The problem at this site is to cover a helical surface where leucines and aromatic rings lie among charged side chains, without leaving a buried charge unpaired. The target is a bacterial transcriptional activator domain-containing protein from an unclassified Paenibacillus, and the binder is a 93-residue minibinder. All structures and binding effects here are computed, and none has been measured.

Target sequence: MYTGDLFGDKAYVWATYEMERYARLYASFSVKLAAALISLRDMNAASKLLLKLNERNPLDESVVRHLMTIREQTGDKKGLTALYTDYVRLLSRELGIRPSEEMIHLYELLVSRFSDKK

Starting binder: FEEELKKAKEILEKAGTDEESLKKVLEAMVKVLEALDEAYMKGKREGKREERLKYLKKFIKLLEKIVKKFKGNEEYMEKFSEVIDEIEEILSN

Here is the predicted structure of the unmutated complex.
């Protein structure tokens, strides 16, 4: 774990603000790039990118939504359920909130598609 | 970073404008983005703002070339152009 932990320095404050701007840019482009790869049917490349992004910010709903979609499209029901369950638990613990209605409906829709695959 | 950027430029130069070419270019872009992130984080840890901005400038130049070449795929290229605008805003501050 080499995060470059520095103690009580003014450099930490300004680096934190710049980090947030960069992190938003990185996440924004990563999602757009992943969406393009998904539409081109390159699920492996898209998944690799989104998983790294999820590791950094597991509460990013857009990232989780795209990962859920990939797992449904690749037939991974167990992975889909685990992903959603972990997201819901983390959201409650870290922010004290419930998933959006949009997220709930997406999960139910994707799970229902596995029944249709028979 | 510089190595992955060079590889992506070569792939882009050899690419046509068809869907398979776009896929290959975007796969190369994933590698560039990962390398950018490593370089950016190193530059942040070392307090080298000018190097971080230089990396961003090189990244948007590659992205601009991709957007220009694949203009016919407007849905994705418009979204990529938005990222260019965001980076340019960072660079001007």
């Amino acid at each position: 774990m080499y995060t470059g932990d520095l103690f009580g320095d003014k450099a930490y404050v300004w680096a934190t603000y710049e980090m947030e701007r960069y992190a938003r840019l990185y996440a924004s482009f990563s999602v757009k790039l992943a969406a393009a790869l998904i539409s081109l049917r390159d699920m492996n490349a898209a998944s690799k990118l989104l998983l790294k992004l999820n590791e950094r910010n597991p509460l990013d709903e857009s990232v989780v939504r795209h990962l859920m979609t990939i797992r449904e499209q690749t037939g991974d029901k167990k992975g889909l359920t685990a992903l959603y369950t972990d997201y819901v638990r983390l959201l409650s613990r870290e922010l004290g909130i419930r998933p959006s209605e949009e997220m709930i409906h997406l999960y139910e829709l994707l799970v229902s598609r596995f029944s249709d695959k028979k | 970073f510089e190595e992955e950027l060079k590889k992506a430029k070569e792939i882009l130069e050899k690419a046509g404008t068809d869907e398979e070419s776009l896929k290959k270019v975007l796969e190369a872009m994933v590698k560039v983005l990962e390398a950018l992130d490593e370089a950016y984080m190193k530059g942040k840890r070392e307090g080298k703002r000018e190097e971080r901005l230089k990396y961003l400038k090189k990244f948007i130049k590659l992205l601009e070339k991709i957007v220009k070449k694949f203009k016919g795929n407007e849905e994705y290229m418009e979204k990529f152009s938005e990222v260019i605008d965001e980076i340019e805003e960072i660079l001007s501050n």

The binder's helix 2 runs along the site, placing L26, M29, V30 and L33 against a patch formed by target Y26, F29, L33 and L37. Binder F59 and L63 in helix 3, and F80 and V83 in helix 4, converge on target F29. Salt bridges join binder D37 to target R56, and binder R49 and R52 to target E18. Below, residues belong to the binder unless marked as the target's.

K23F/R52K/Y76L/E86L ranks far worse than the start. No reliable pose emerges, so the new contacts are unknown. The mutations alter the R52 salt bridge to target E18, remove the hydroxyl that loop residue Y76 offers target S39, and put hydrocarbon beside target D42 and at the edge of helix 4. Any of these could contribute.

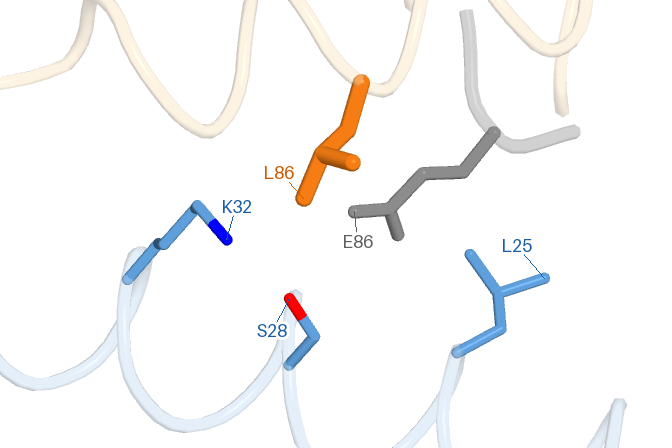
E86L, laid onto the earlier pose near target L25, S28 and K32, with the old side chain gray, the new one orange and target residues blue. Only one of the repeated predictions is pictured each time, with dashes for its possible hydrogen bonds; some don't hold up in repeat predictions, and the text doesn't count them.

With L22V/L56D/I87Y/E89D, predicted affinity falls. The shorter V22 only grazes target L40, and D56 and D89 lose their predecessors' faint contacts. Y87 still rests on target L25, while the Y40 hydrogen bond to target E18 and the M41 contact with target Y22 disappear. Thinner packing and a carboxylate in place of a helix 3 leucine are plausible costs.

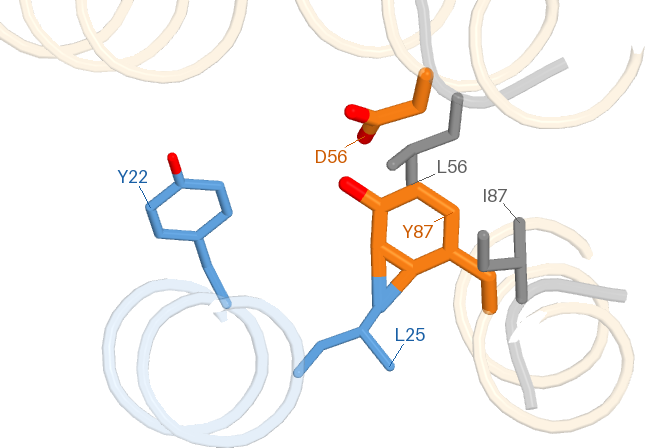
I87Y and L56D, with target Y22 and L25.

D37S/Y40F/F59E underperforms badly in silico and cannot be placed with confidence. D37 normally hydrogen-bonds to target Y22, lies against target Y26 and pairs with target R56, a combination that a short, neutral serine is unlikely to reproduce. F59E also introduces a charge where a ring met target F29. The loss of the Y40 hydroxyl cannot be judged separately.

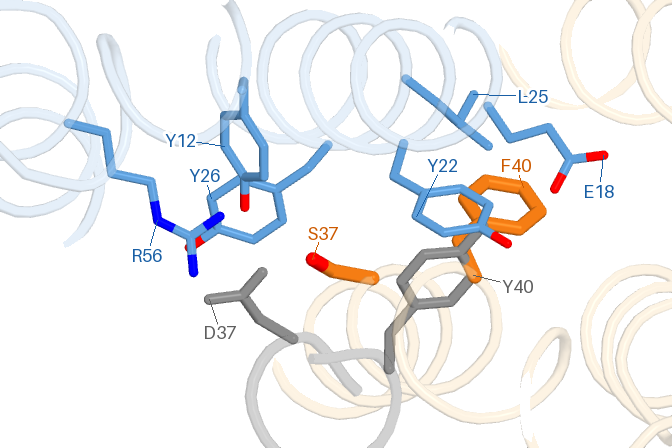
D37S and Y40F, with target E18, Y22, Y26 and R56.

L63F/F80E/I90Y is predicted to weaken binding. F63 stays against target F29, and Y90 keeps target R21 and L25 while adding a backbone hydrogen bond to the arginine. The clearest loss is in helix 4, where F80 covered target F29, K32 and L33. E80 retains the lysine and hydrogen-bonds to the backbone of target L33, but this polar contact probably repays little of the lost aromatic packing.

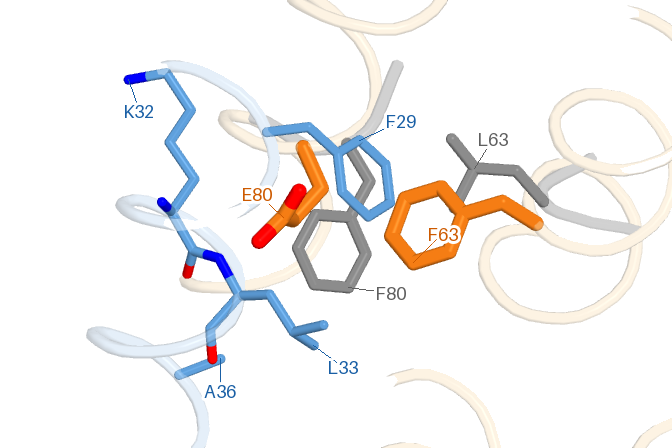
F80E and L63F, with target F29, K32, L33 and A36.

Predicted affinity falls sharply for Y40L/K44E/R45K/F59Y. Y59 preserves the contact with target F29, and position 45 stays off the interface. L40 and E44, however, let go of target E18, M19 and Y22, and neighbouring D37 loses its hydrogen bond to that tyrosine. This end of helix 2 seems to disengage, perhaps helped along by repulsion between E44 and target E18.

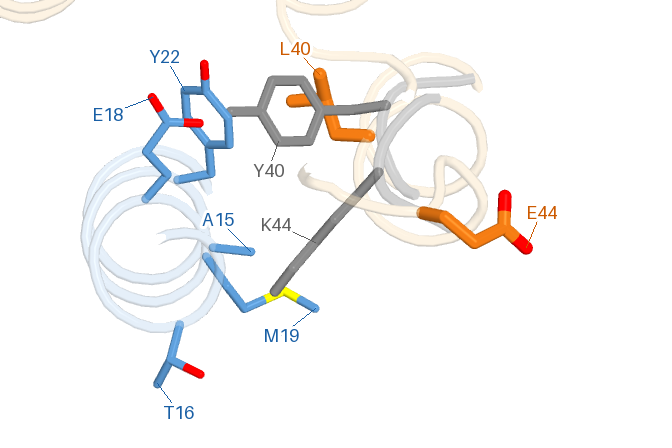
Y40L and K44E, with target A15, E18, M19 and Y22.

L36D/R52S/E86S/E89L also ranks far worse, with no dependable pose. S52 cannot replace the salt bridge to target E18. The other original residues make only glancing target contacts, but L36D puts a poor helix former and a charge into helix 2, which might disturb the binder's own fold.

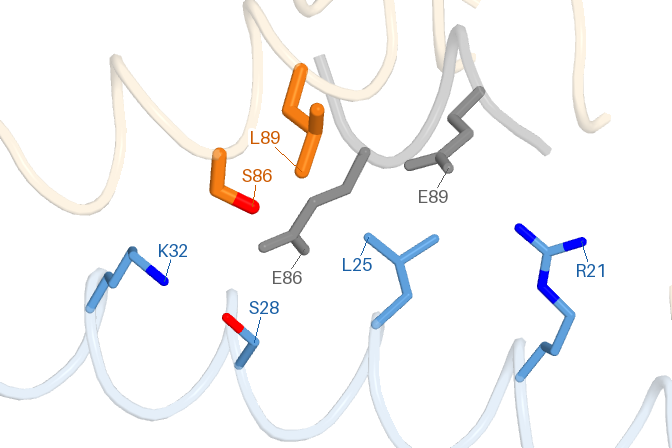
E86S and E89L, laid onto the earlier pose near target R21, L25, S28 and K32.

K23R/K44F/E75Q/E78K outperforms the start in silico and becomes the running best, so all four mutations carry forward. K23 merely lay against target D42, whereas R23 forms a salt bridge with it and also reaches target L40. Further along helix 2, F44 keeps target M19 and adds target A15, a nonpolar pair well suited to a ring. Loop residues Q75 and K78 make no lasting target contact. The two helix 2 mutations are therefore the likelier contributors, though neither is isolated.

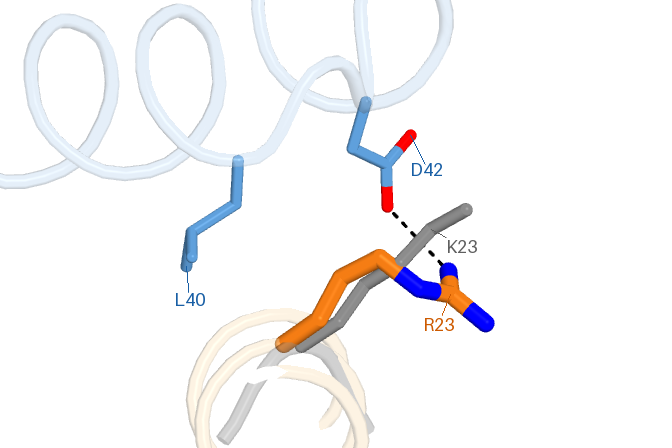
K23R, with target L40 and D42.

Against this new running best, E27M/D37W/E89L is predicted to weaken binding greatly. M27 removes a like charge beside target D42 but makes little contact, and L89 loses a backbone hydrogen bond to target R21. W37 spreads over target Y22, A23, Y26 and R56, yet forfeits both the hydrogen bond and the salt bridge of the aspartate. Together with the D37S mutant, this suggests that polar pairing matters more than bulk here.

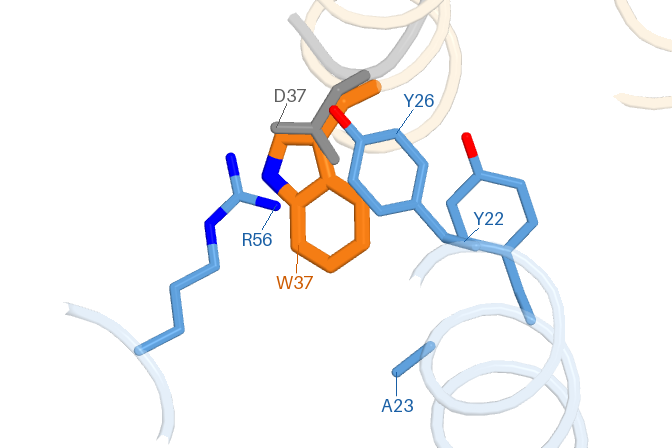
D37W, with target Y22, A23, Y26 and R56.

L22A/V30I/R49K/V83L ranks worse. I30 extends from target L33 to target L37 and A45, but A22 nearly loses target L40, and R23 slips off the same leucine. L83 keeps target F29 while leaving target K32, and K49 remains marginal. The losses around target L40 may outweigh the extra packing at position 30.

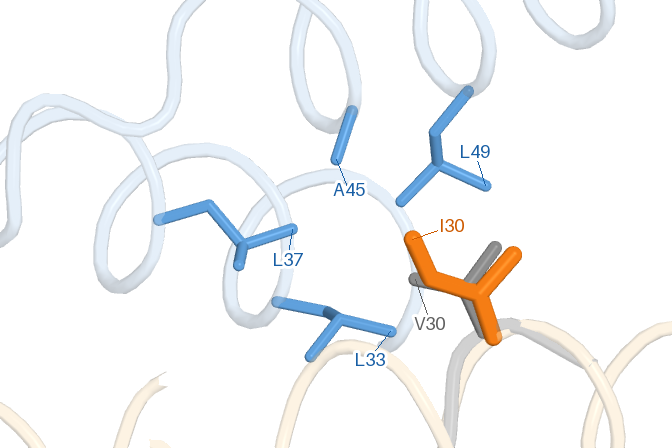
V30I, with target L33, L37, A45 and L49.

A large fall in predicted affinity follows L22I/L26A/Y40Q/E89N. I22 holds target L40, but A26 touches only target L37, where the leucine also reached target L33. Q40 stays on target Y22 without bonding to target E18, N89 leaves target R21, and M41 and F44 shed contacts. A gap in the hydrophobic middle of helix 2 is a reasonable suspect.

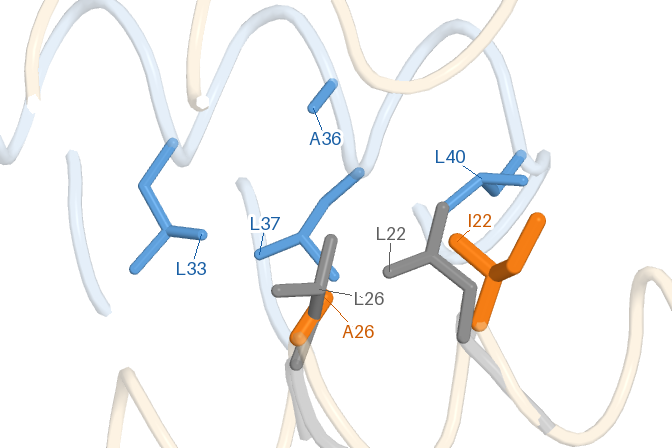
L26A and L22I, with target L33, A36, L37 and L40.

E19A/E27R/Y40V leaves the ranking essentially unchanged and is not kept. R27 turns a like-charge approach to target D42 into a salt bridge and adds target A45, while A19 largely withdraws from target L40. V40 still meets target Y22, and F44 shifts from target A15 toward target E18 and Y22. Gains and losses may cancel, but the Y40 hydrogen bond appears dispensable in this setting.

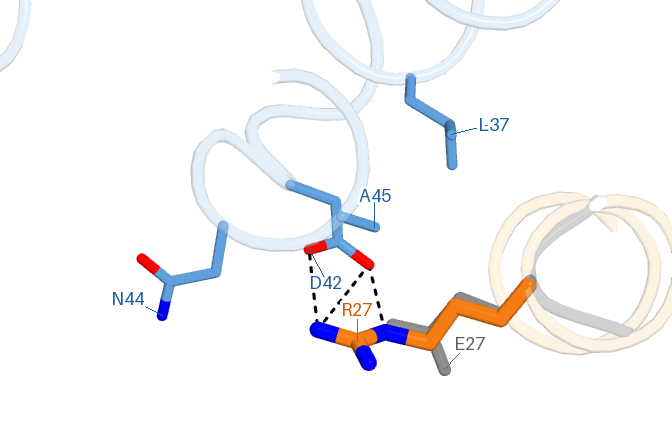
E27R, with target L37, D42, N44 and A45.

L36D/E82Q/E86D underperforms by a wide margin in silico and yields no trustworthy pose. All three original side chains only skim the target, so direct contacts do not explain the result. The recurrence of L36D fits damage to the fold, although every mutant that alters E86 has also lost its pose.

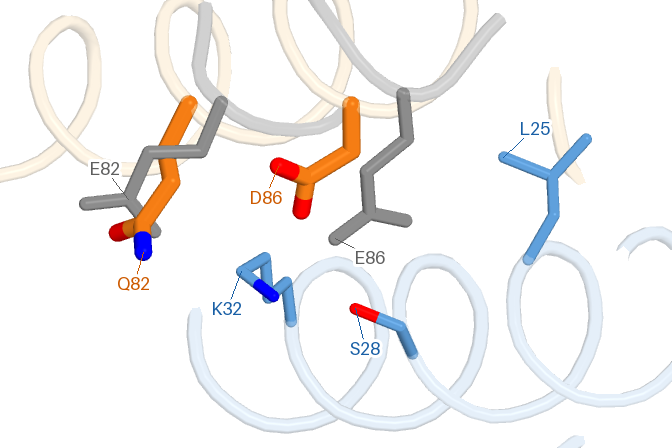
E86D and E82Q, laid onto the earlier pose near target L25, S28 and K32.

L26N/Y76F/I90V ranks far worse. Like alanine before it, N26 keeps target L37 but loses target L33, supporting a need for a sizeable nonpolar residue here. F76 leaves target A36 and S39, V90 retreats from target R21 and L25, and the R23 salt bridge breaks. A new pairing of E82 with target K32 apparently cannot offset such widespread losses.

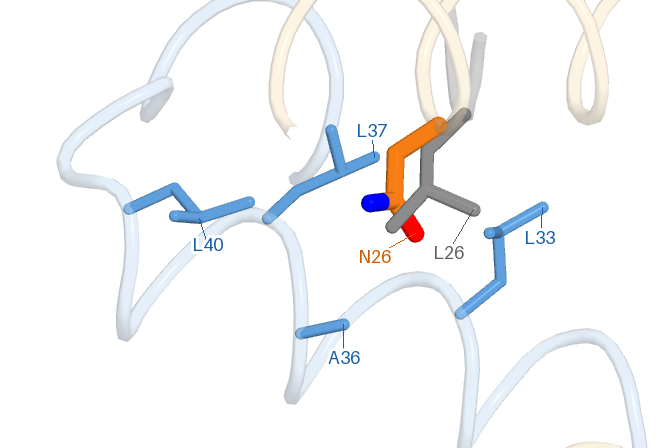
L26N, with target L33, A36, L37 and L40.

Predicted affinity holds level with E34D/R49K/I87V, and the running best stands. D34 forms a salt bridge with target K52, which E34 only brushes in the running best, and D37 pairs with that lysine too. V87 keeps target L25, while K49 drifts from target E18. Added ion pairs bring no net benefit, possibly because water competes well for them.

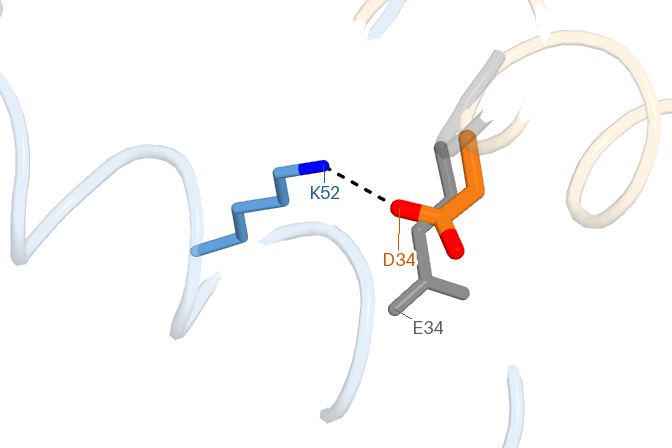
E34D, with target K52.

R49T/F80S/V83T is predicted to weaken binding. S80 abandons target F29, K32 and L33, T83 retains only target F29, and T49 is off the interface. E86 gains a salt bridge to target K32, but as with F80E, a polar contact seems a poor exchange for the ring.

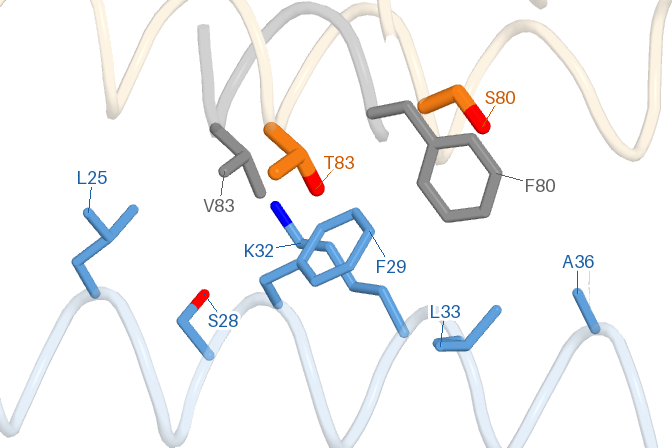
V83T and F80S, with target F29, K32, L33 and A36.

L22Q/E27R/L33M/E89Y ranks about the same and is set aside. Q22 still lies on target L40, so position 22 can apparently be polar. M33 keeps target Y26 and F29 but loses target S30, and Y89 hardly meets target R21. R27 again pairs with target D42, but R23 gives up its own bridge, suggesting that the arginines share one partner with little to gain.

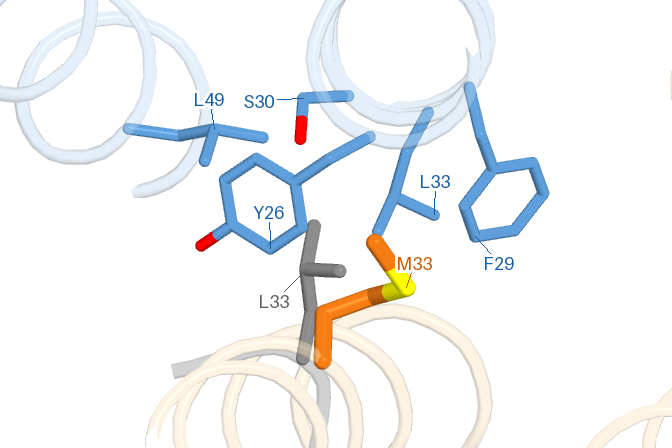
L33M, with target Y26, F29, S30, L33 and L49.

With E34L/Y40E/K79G, predicted affinity rises, and this mutant becomes the running best. Where E34 scarcely touched target K52, L34 nestles against target K48, L49 and K52, and neighbouring L33 now reaches target L49 as well. Lysine stems are hydrocarbon, so a leucine can suit this seemingly charged spot. E40 keeps target Y22, F44 moves onto target E18 and Y22, and G79 mostly releases target K32. The hydrogen bonds from positions 40 and 76 are both lost. The enlarged nonpolar patch is the likeliest source of the gain, though the three mutations are not separated.

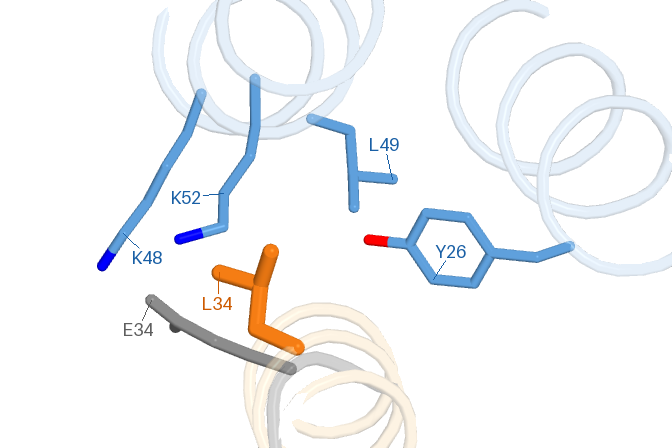
E34L, with target Y26, K48, L49 and K52.

The best design overall is K23R/E34L/Y40E/K44F/E75Q/E78K/K79G, which ranks far better than the start and has a confidently predicted interface.

Final binder: FEEELKKAKEILEKAGTDEESLRKVLEAMVKVLLALDEAEMKGFREGKREERLKYLKKFIKLLEKIVKKFKGNEQYMKGFSEVIDEIEEILSN

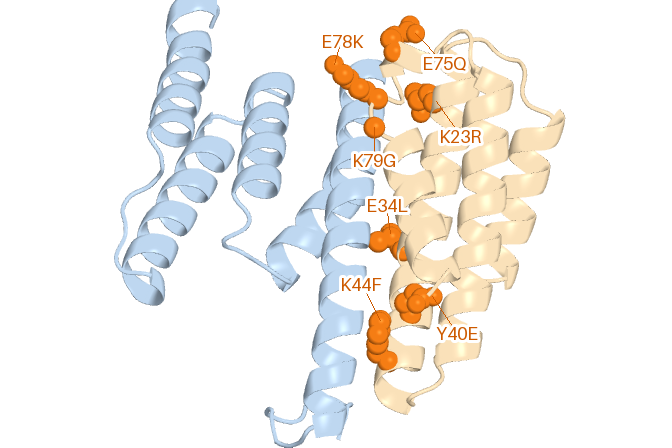
The whole final complex, with the target pale blue, the binder pale orange and side chains that differ from the start as orange spheres.

For this target, the predictions favor a continuous hydrophobic stripe on helix 2: L26, M29, V30, L33 and L34 against target Y26, F29, L33, L37 and L49, with an aromatic F44 over target M19 and Y22. They also favor nonpolar cover for target F29 from F59, L63, V83 and the ring of F80, and a side chain at 22 long enough to reach target L40. The favored polar anchors are D37 at target Y22 and R56, R23 at target D42, and R52 at target E18. Position 40 accepts valine or glutamate in mutants that carry F44 and keep contact with target Y22, while extra salt bridges to target D42 or K52 show no net predicted gain.

The changes to avoid, each inferred from mutants with several mutations, are small or polar residues at 26 and 80, loss of the carboxylate at 37, and aspartate in place of L36. Mutants altering R52, F59, Y76 or E86 also rank consistently and heavily worse, so the predictions favor leaving those residues in place.